A loop serine, with a methionine beside it and phenylalanines nearby, marks the binding site on this target, 2-succinyl-6-hydroxy-2,4-cyclohexadiene-1-carboxylate synthase from Actinomycetes. The designs are 63-residue minibinders. All structures and outcomes here are computed predictions, and real binding may differ.

Target sequence: METTATDGVRIAYETAGRGGIPLVLLHGFFGDRTTWRSAGYVDALTDFRLVLVDARGHGGSDAPHDPAAYRIERQAEDVVAVMDALGVQRAAVWGASMGGIVALHLMARHPARLLGVVAGAAHAEAVSDRASAEEEAAILRTQGVGPFVTGLERQGPLPGWMRTAMERADPHALAALTLALDERDGVLGALAATVVPSLFLAGSRDAALPAIRRSVAGTPGARLRELAGCGHFETFARADLAVPVVRPFLETWTAHR

Starting binder: RIDKRYSELSDEEIEAMDRFIEEYGEYFAMVYEFILNEGPYDEEEILYLLVQEYRETKFILRI

The two are predicted to dock like this:
Amino acid sequence: METTATDGVRIAYETAGRGGIPLVLLHGFFGDRTTWRSAGYVDALTDFRLVLVDARGHGGSDAPHDPAAYRIERQAEDVVAVMDALGVQRAAVWGASMGGIVALHLMARHPARLLGVVAGAAHAEAVSDRASAEEEAAILRTQGVGPFVTGLERQGPLPGWMRTAMERADPHALAALTLALDERDGVLGALAATVVPSLFLAGSRDAALPAIRRSVAGTPGARLRELAGCGHFETFARADLAVPVVRPFLETWTAHR
Amino acid sequence: RIDKRYSELSDEEIEAMDRFIEEYGEYFAMVYEFILNEGPYDEEEILYLLVQEYRETKFILRI
Repeated sequence: METTATDGVRIAYETAGRGGIPLVLLHGFFGDRTTWRSAGYVDALTDFRLVLVDARGHGGSDAPHDPAAYRIERQAEDVVAVMDALGVQRAAVWGASMGGIVALHLMARHPARLLGVVAGAAHAEAVSDRASAEEEAAILRTQGVGPFVTGLERQGPLPGWMRTAMERADPHALAALTLALDERDGVLGALAATVVPSLFLAGSRDAALPAIRRSVAGTPGARLRELAGCGHFETFARADLAVPVVRPFLETWTAHR
Repeated sequence: RIDKRYSELSDEEIEAMDRFIEEYGEYFAMVYEFILNEGPYDEEEILYLLVQEYRETKFILRI
């Protein structure tokens, strides 16, 4: 299934599960909608109306190479466009890493469309280091994802499905996305007044944990669950640890149907 | 062996990295212990590994 964004970018998505509340699943920087299925989330969440979205630049979605196409606000609007195409007025949204950042920007810009947000390994701060962003973009354009696979595997091999997803990526789209993510505004200020419930997941070994903790502290009603022994990508890869922690939060809305 | 460190980083980069390590002190203490347990490394090698972790952390925070 596809919908077309206002800038003409086609956004691919799929539905799964057997009803219940709508739950939108947003993958990370190196993933696509299939990584949720490969990690075991779809099988674990069949009691929801799942909406699996390929972010622009990923999977079956169009992959422009212009950084201007990847503004974080645009990515939040894509999620709303998918929801509109499905007739979904409000959904819970679970985002992993980059997808979690998109979910936090949805909280800031489209709160009326949300039941709640699960921010997996994601924070609400601005992070800008243009020199490092340009270096990373150049590596992606000239060498592809290989150096990033090598870097992540310093602490052990990636699961095969994760390595495969990284190797399928369009490295020129990822280079453009890297530059746009560097330029994003933080949303901590906007979230200070939020009424949208949120749950943050963080691995205890994740470099982002301090930024995640500050984001939770600045967001009314936010809760934090730390996953012991998990790094940044393990927080997503370990669905056996993440789903039991997140499910009670999501079930808030199944009881009030 | 300090010369290799300074030839690879500008003064601005060193200062930015020092501020970042102070802000993320708990994380970098854990990284430092991991490096020591993996070693032995000399001081220049430890610094090099910390610089690599700093660069990876910038990427992680972006995505």

Each variant is compared with the parent sequence, the best design up to that point. A mutation is carried forward only if its variant ranks higher.

## Y27G

What happens when Y27, in the binder's second helix, becomes glycine?

Y27G ranks lower. The tyrosine rests against target D206 and A207, whereas the variant cannot be placed reliably on the target. Glycine may both remove that packing and loosen the helix.

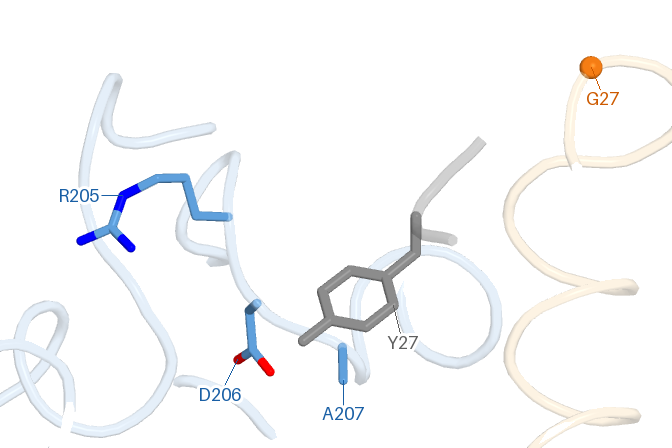
Y27G laid onto the parent's pose near target R205, D206 and A207, with the old side chain gray, the new residue orange and the target blue. Here and below, any dashes link polar atoms that lie close in one sampled model; some don't hold up in repeat predictions, and the text doesn't count them.

## T57V

Does swapping a hydroxyl for a methyl at T57, in the binder's third helix, matter?

T57V ranks about the same. Both residues touch target A207, suggesting that their shared branched shape suffices, although binder I60 loses contact with target F233.

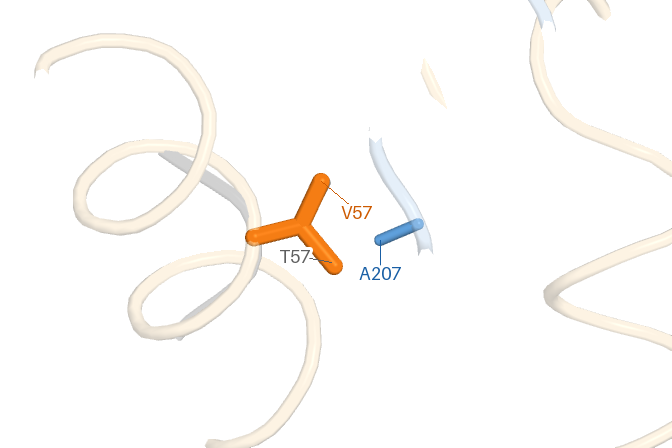
T57V beside target A207.

## Y27D

How does aspartate fare in place of binder Y27?

The Y27D variant ranks lower. Position 27 trades target D206 and A207 for P210. Binder E23 and Y24 lose their bonds to target R214, and Y24 also leaves P210. Together with Y27G, this suggests the spot suits a large, uncharged side chain.

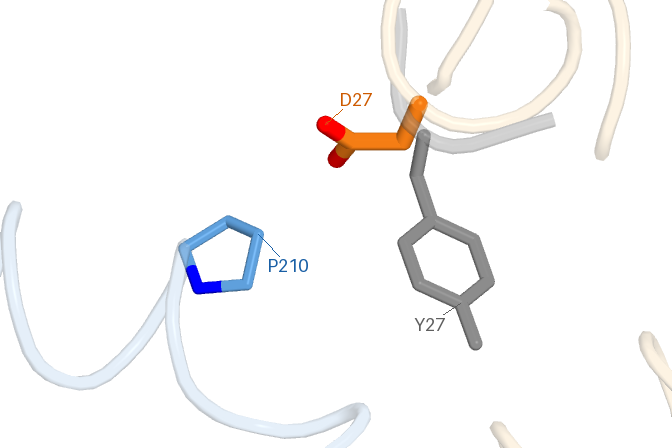
Y27D near target P210, with the parent laid onto the new pose.

## R1F

What does phenylalanine do in place of the binder's N-terminal arginine?

R1F ranks higher and joins the parent sequence. The arginine has no stable partner, while the ring lies against target E136, P147 and F148, and binder I2 gains contact with target I139. Covering this largely nonpolar patch probably explains the gain.

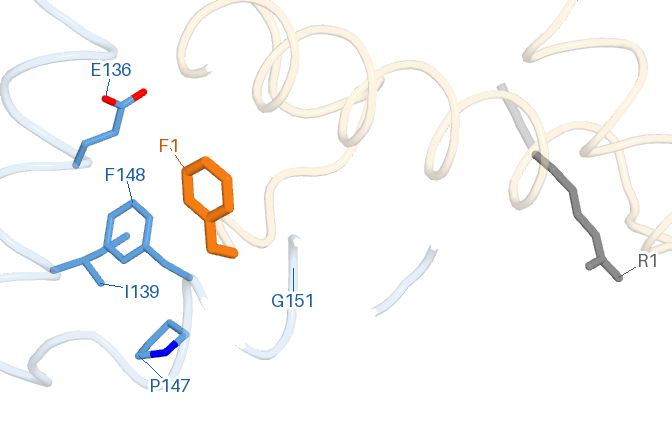
R1F among target E136, I139, P147 and F148, with the parent laid onto the new pose.

## F1Y

And if that ring gains a hydroxyl?

F1Y leaves the ranking about level, so F1 stays. Tyrosine keeps target P147 but exchanges E136 and F148 for a hydrogen bond to R154 and a backbone hydrogen bond to Q143. Binder E56 also meets target G151. The gains may offset the lost packing.

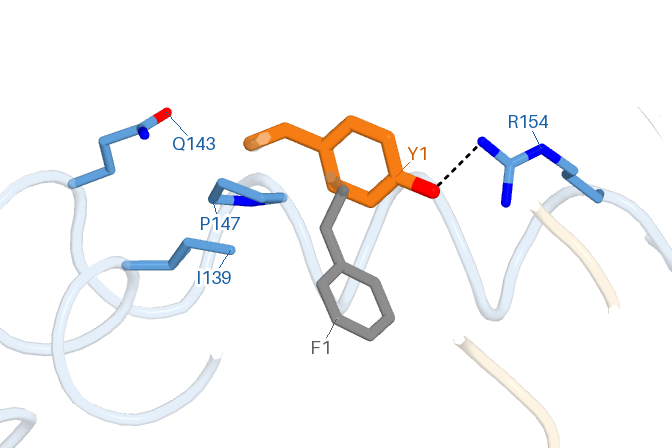
F1Y near target Q143, P147 and R154, with the parent laid onto the new pose.

## I63V

What follows from shortening the binder's last residue to valine?

With I63V, the rank hardly moves. Valine retains packing with target F29 and backbone hydrogen bonds to S97 and M98, and touches L181 instead of F233. Binder I60 also leaves F233. The preserved backbone bonds may matter more than the missing carbon.

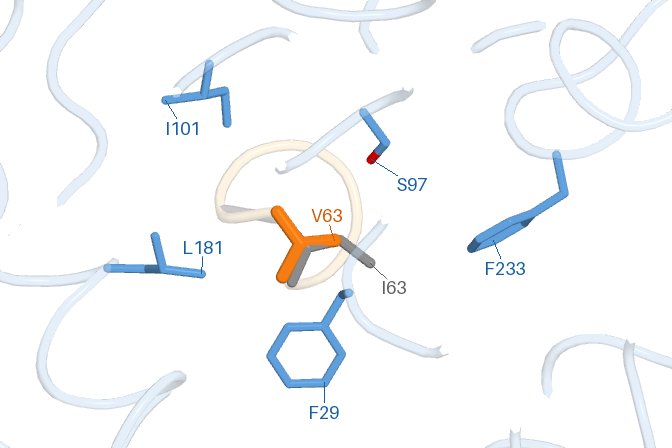
I63V among target F29, S97, L181 and F233.

## L61R

How does arginine compare with L61 in the binder's third helix?

L61R ranks lower. It keeps target V127 and the backbone hydrogen bond to H123, but loses A208 and the backbone bond to R184. Its positive charge also lands near target R214, so repulsion probably compounds the lost contacts.

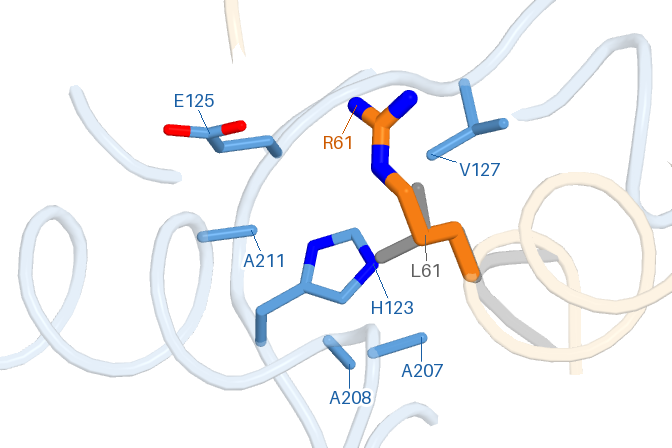
L61R near target H123, V127 and A208.

## M30N

What if M30, in the binder's second helix, becomes the shorter, polar asparagine?

M30N ranks alongside the parent sequence. Methionine only grazes target R205 and asparagine makes no lasting contact, so there is apparently little to lose.

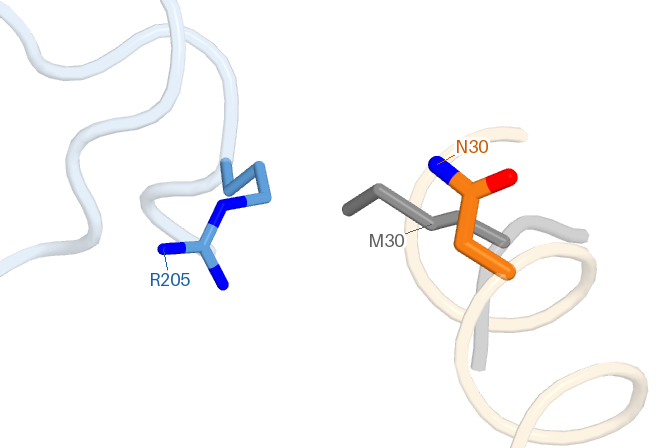
M30N near target R205.

## Y24N

Does replacing the binder's loop residue Y24 with asparagine change the ranking?

Y24N makes no appreciable difference. Tyrosine leans on target P210 and hydrogen-bonds to R214, while asparagine does neither. Those interactions appear dispensable.

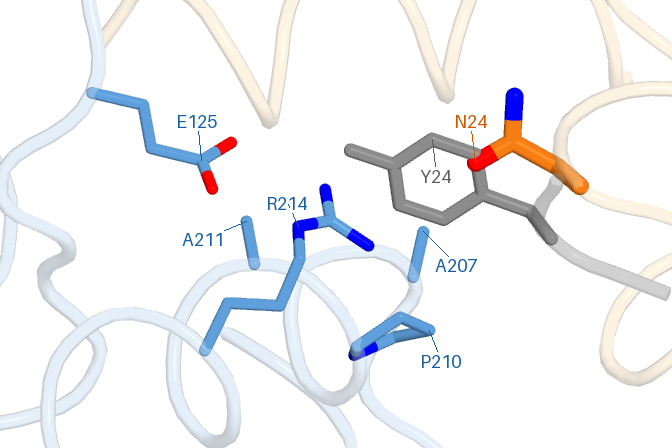
Y24N near target P210 and R214.

## F34D

What comes of putting aspartate at F34 in the binder's second helix?

F34D ranks higher and is carried forward with R1F. Phenylalanine has no consistent target contact, but aspartate forms a salt bridge with target R205. Pairing these opposite charges is the likely benefit.

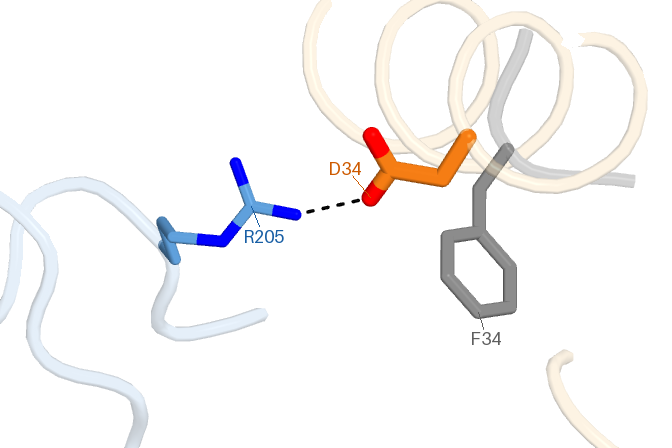
F34D beside target R205.

## F20D

How does the same substitution play out at F20, in the binder's first helix?

F20D ranks lower. Neither residue steadily touches the target, and a new contact between binder Y27 and target R205 does not explain the drop. Phenylalanine may support the binder's own fold.

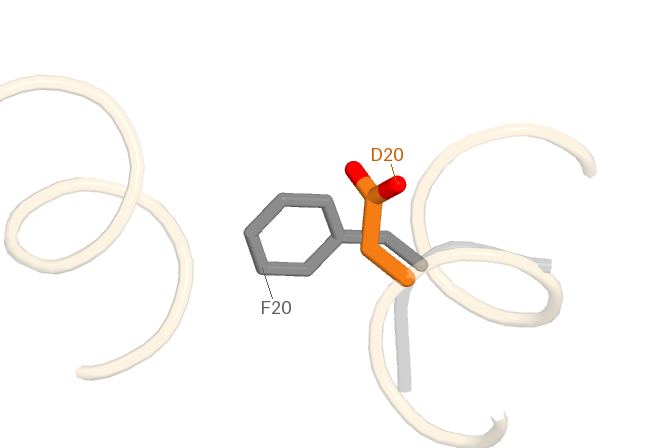
F20D, with no target residue close enough to draw.

## M30L

What is the effect of branched, nonpolar leucine at binder M30?

The rank holds roughly steady with M30L. Methionine lies against target R205 in this parent, while leucine just brushes S204 and R205. As with asparagine, the position seems to contribute little.

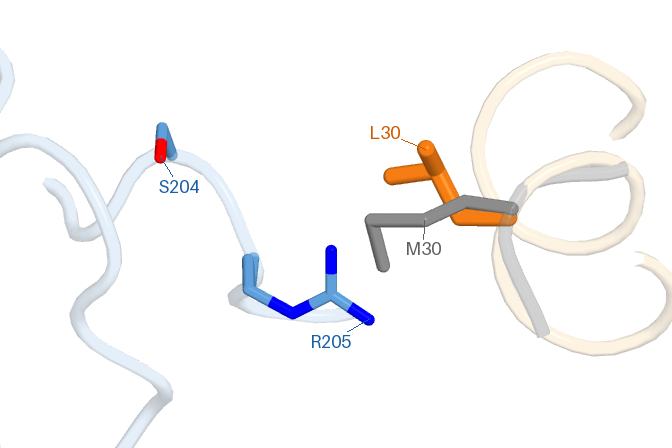
M30L near target S204 and R205.

## I2V

Does trimming I2 to valine in the binder's N-terminal loop have an effect?

I2V comes out about even. Valine retains target I139 and gives up E135, suggesting that isoleucine's extra reach adds little.

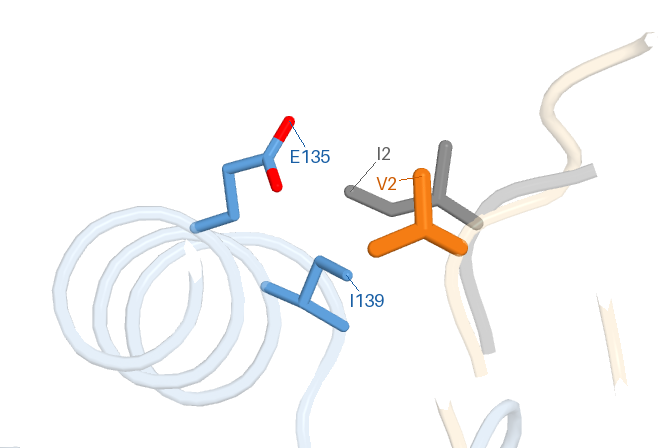
I2V near target E135 and I139.

## E56A

What happens when alanine replaces E56 in the binder's third helix?

E56A ranks much like the parent sequence. The salt bridge to target R154 disappears, while binder E53 gains a hydrogen bond to target Q155. Either that bond compensates or the bridge is worth little.

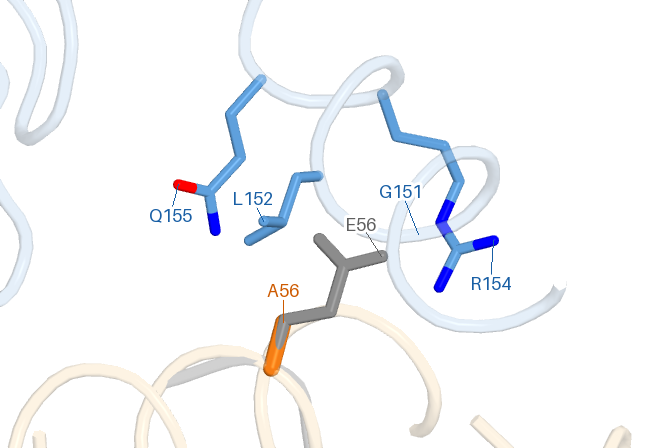
E56A near target R154 and Q155.

## R55Y

How does tyrosine do at the neighboring binder position, R55?

R55Y ranks higher and enters the parent sequence beside R1F and F34D. Arginine's salt bridge to target E135 gives way to ring packing against S132. Binder K4 now pairs with E135, binder I2 shifts from target I139 to S132, and binder E53 hydrogen-bonds to target Q155. The gain may come from adding packing while E135 keeps a partner.

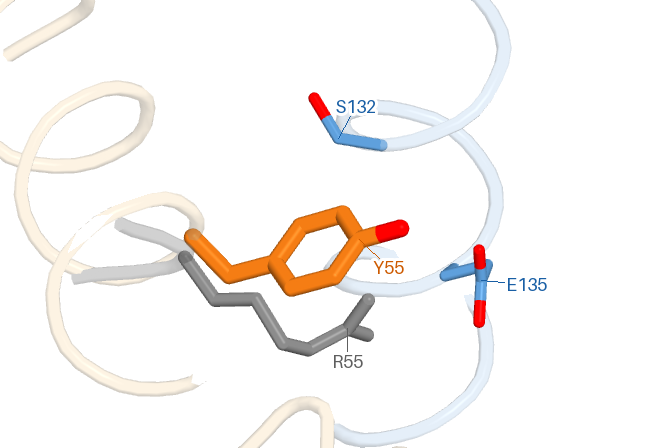
R55Y beside target S132 and E135.

## F59K

What results from lysine at F59 in the binder's third helix?

The F59K variant ranks lower. Phenylalanine nestles among target F29, F30, E136 and F148, and lysine keeps only E136 and F148. Binder Y55, E56 and I60 also lose contacts, though F1, I2 and K58 gain some. A charged chain is probably a poor substitute for a ring in this aromatic pocket.

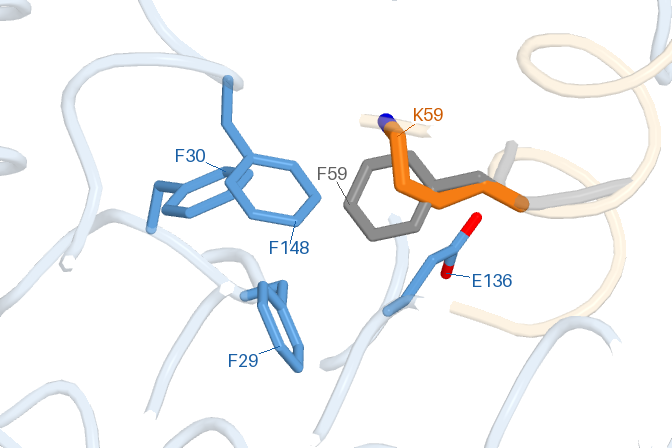
F59K among target F29, F30, E136 and F148.

## R62H

Where does histidine rank in place of the binder's penultimate residue, R62?

R62H ranks lower. Arginine forms salt bridges with target E136 and D182, hydrogen-bonds to S132, and lies along A133, T178 and L181. Histidine keeps hydrogen bonds to D129 and R184, makes one to D182 and touches V127, but loses the bridges and the former packing. It likely lacks the reach and charge for this acidic pocket.

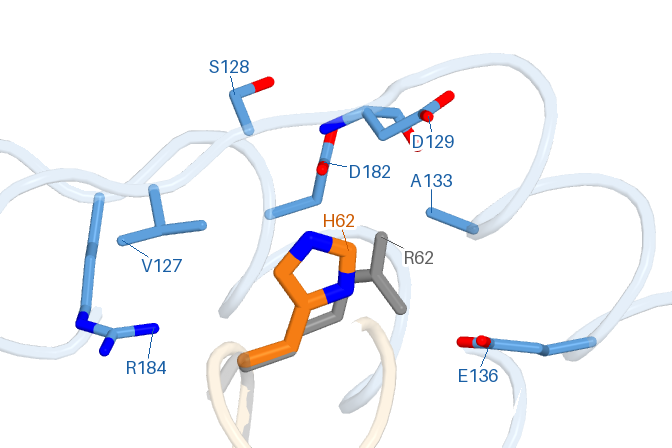
R62H among target D129, E136, D182 and R184.

## Y24H

What does histidine do at binder Y24?

Y24H ranks about the same. Contacts with target P210 and R214 vanish, as do binder E23's salt bridge to R214 and binder Y55's packing against target S132. Like Y24N, this suggests that the ranking depends little on this tyrosine.

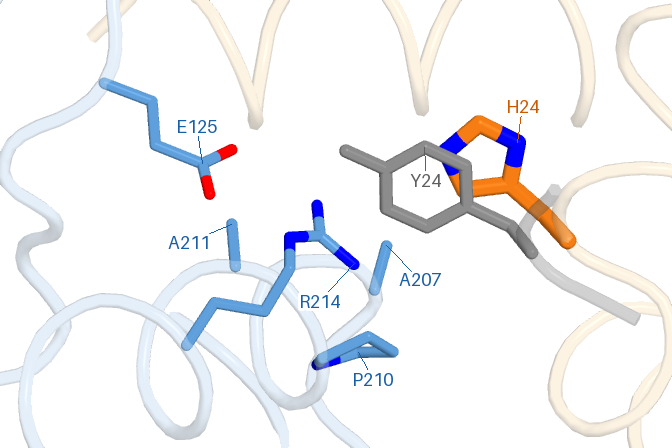
Y24H near target P210 and R214.

## What the target favors

The best design overall is R1F+F34D+R55Y, which ranks far higher than the start and has a confidently predicted interface.

Final binder: FIDKRYSELSDEEIEAMDRFIEEYGEYFAMVYEDILNEGPYDEEEILYLLVQEYYETKFILRI

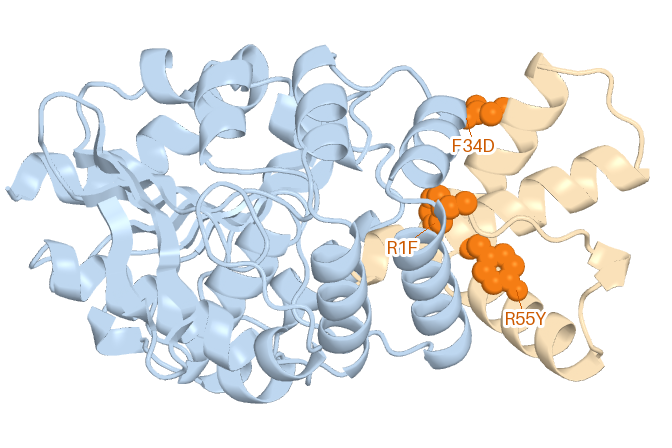
The final complex, with the target pale blue, the binder pale orange and the side chains of R1F+F34D+R55Y as orange spheres.

The predictions favor an interface carried by the binder's C-terminal segment: an aromatic ring at 59 against target F29, F30 and F148, a nonpolar side chain at 61 against V127 and A208, and a long, positive one at 62 reaching E136 and D182. Binder position 63 makes its backbone bonds with either isoleucine or valine.

Around that core, they favor tyrosine at binder position 27 against target D206 and A207, an aromatic ring at 1 by P147, an acid at 34 facing R205, and tyrosine at 55 near S132. Binder positions 2, 24, 30, 56 and 57 tolerate the mutations tried. The predictions argue against glycine or aspartate at 27, aspartate at 20, positive charge at 59 or 61, and histidine at 62.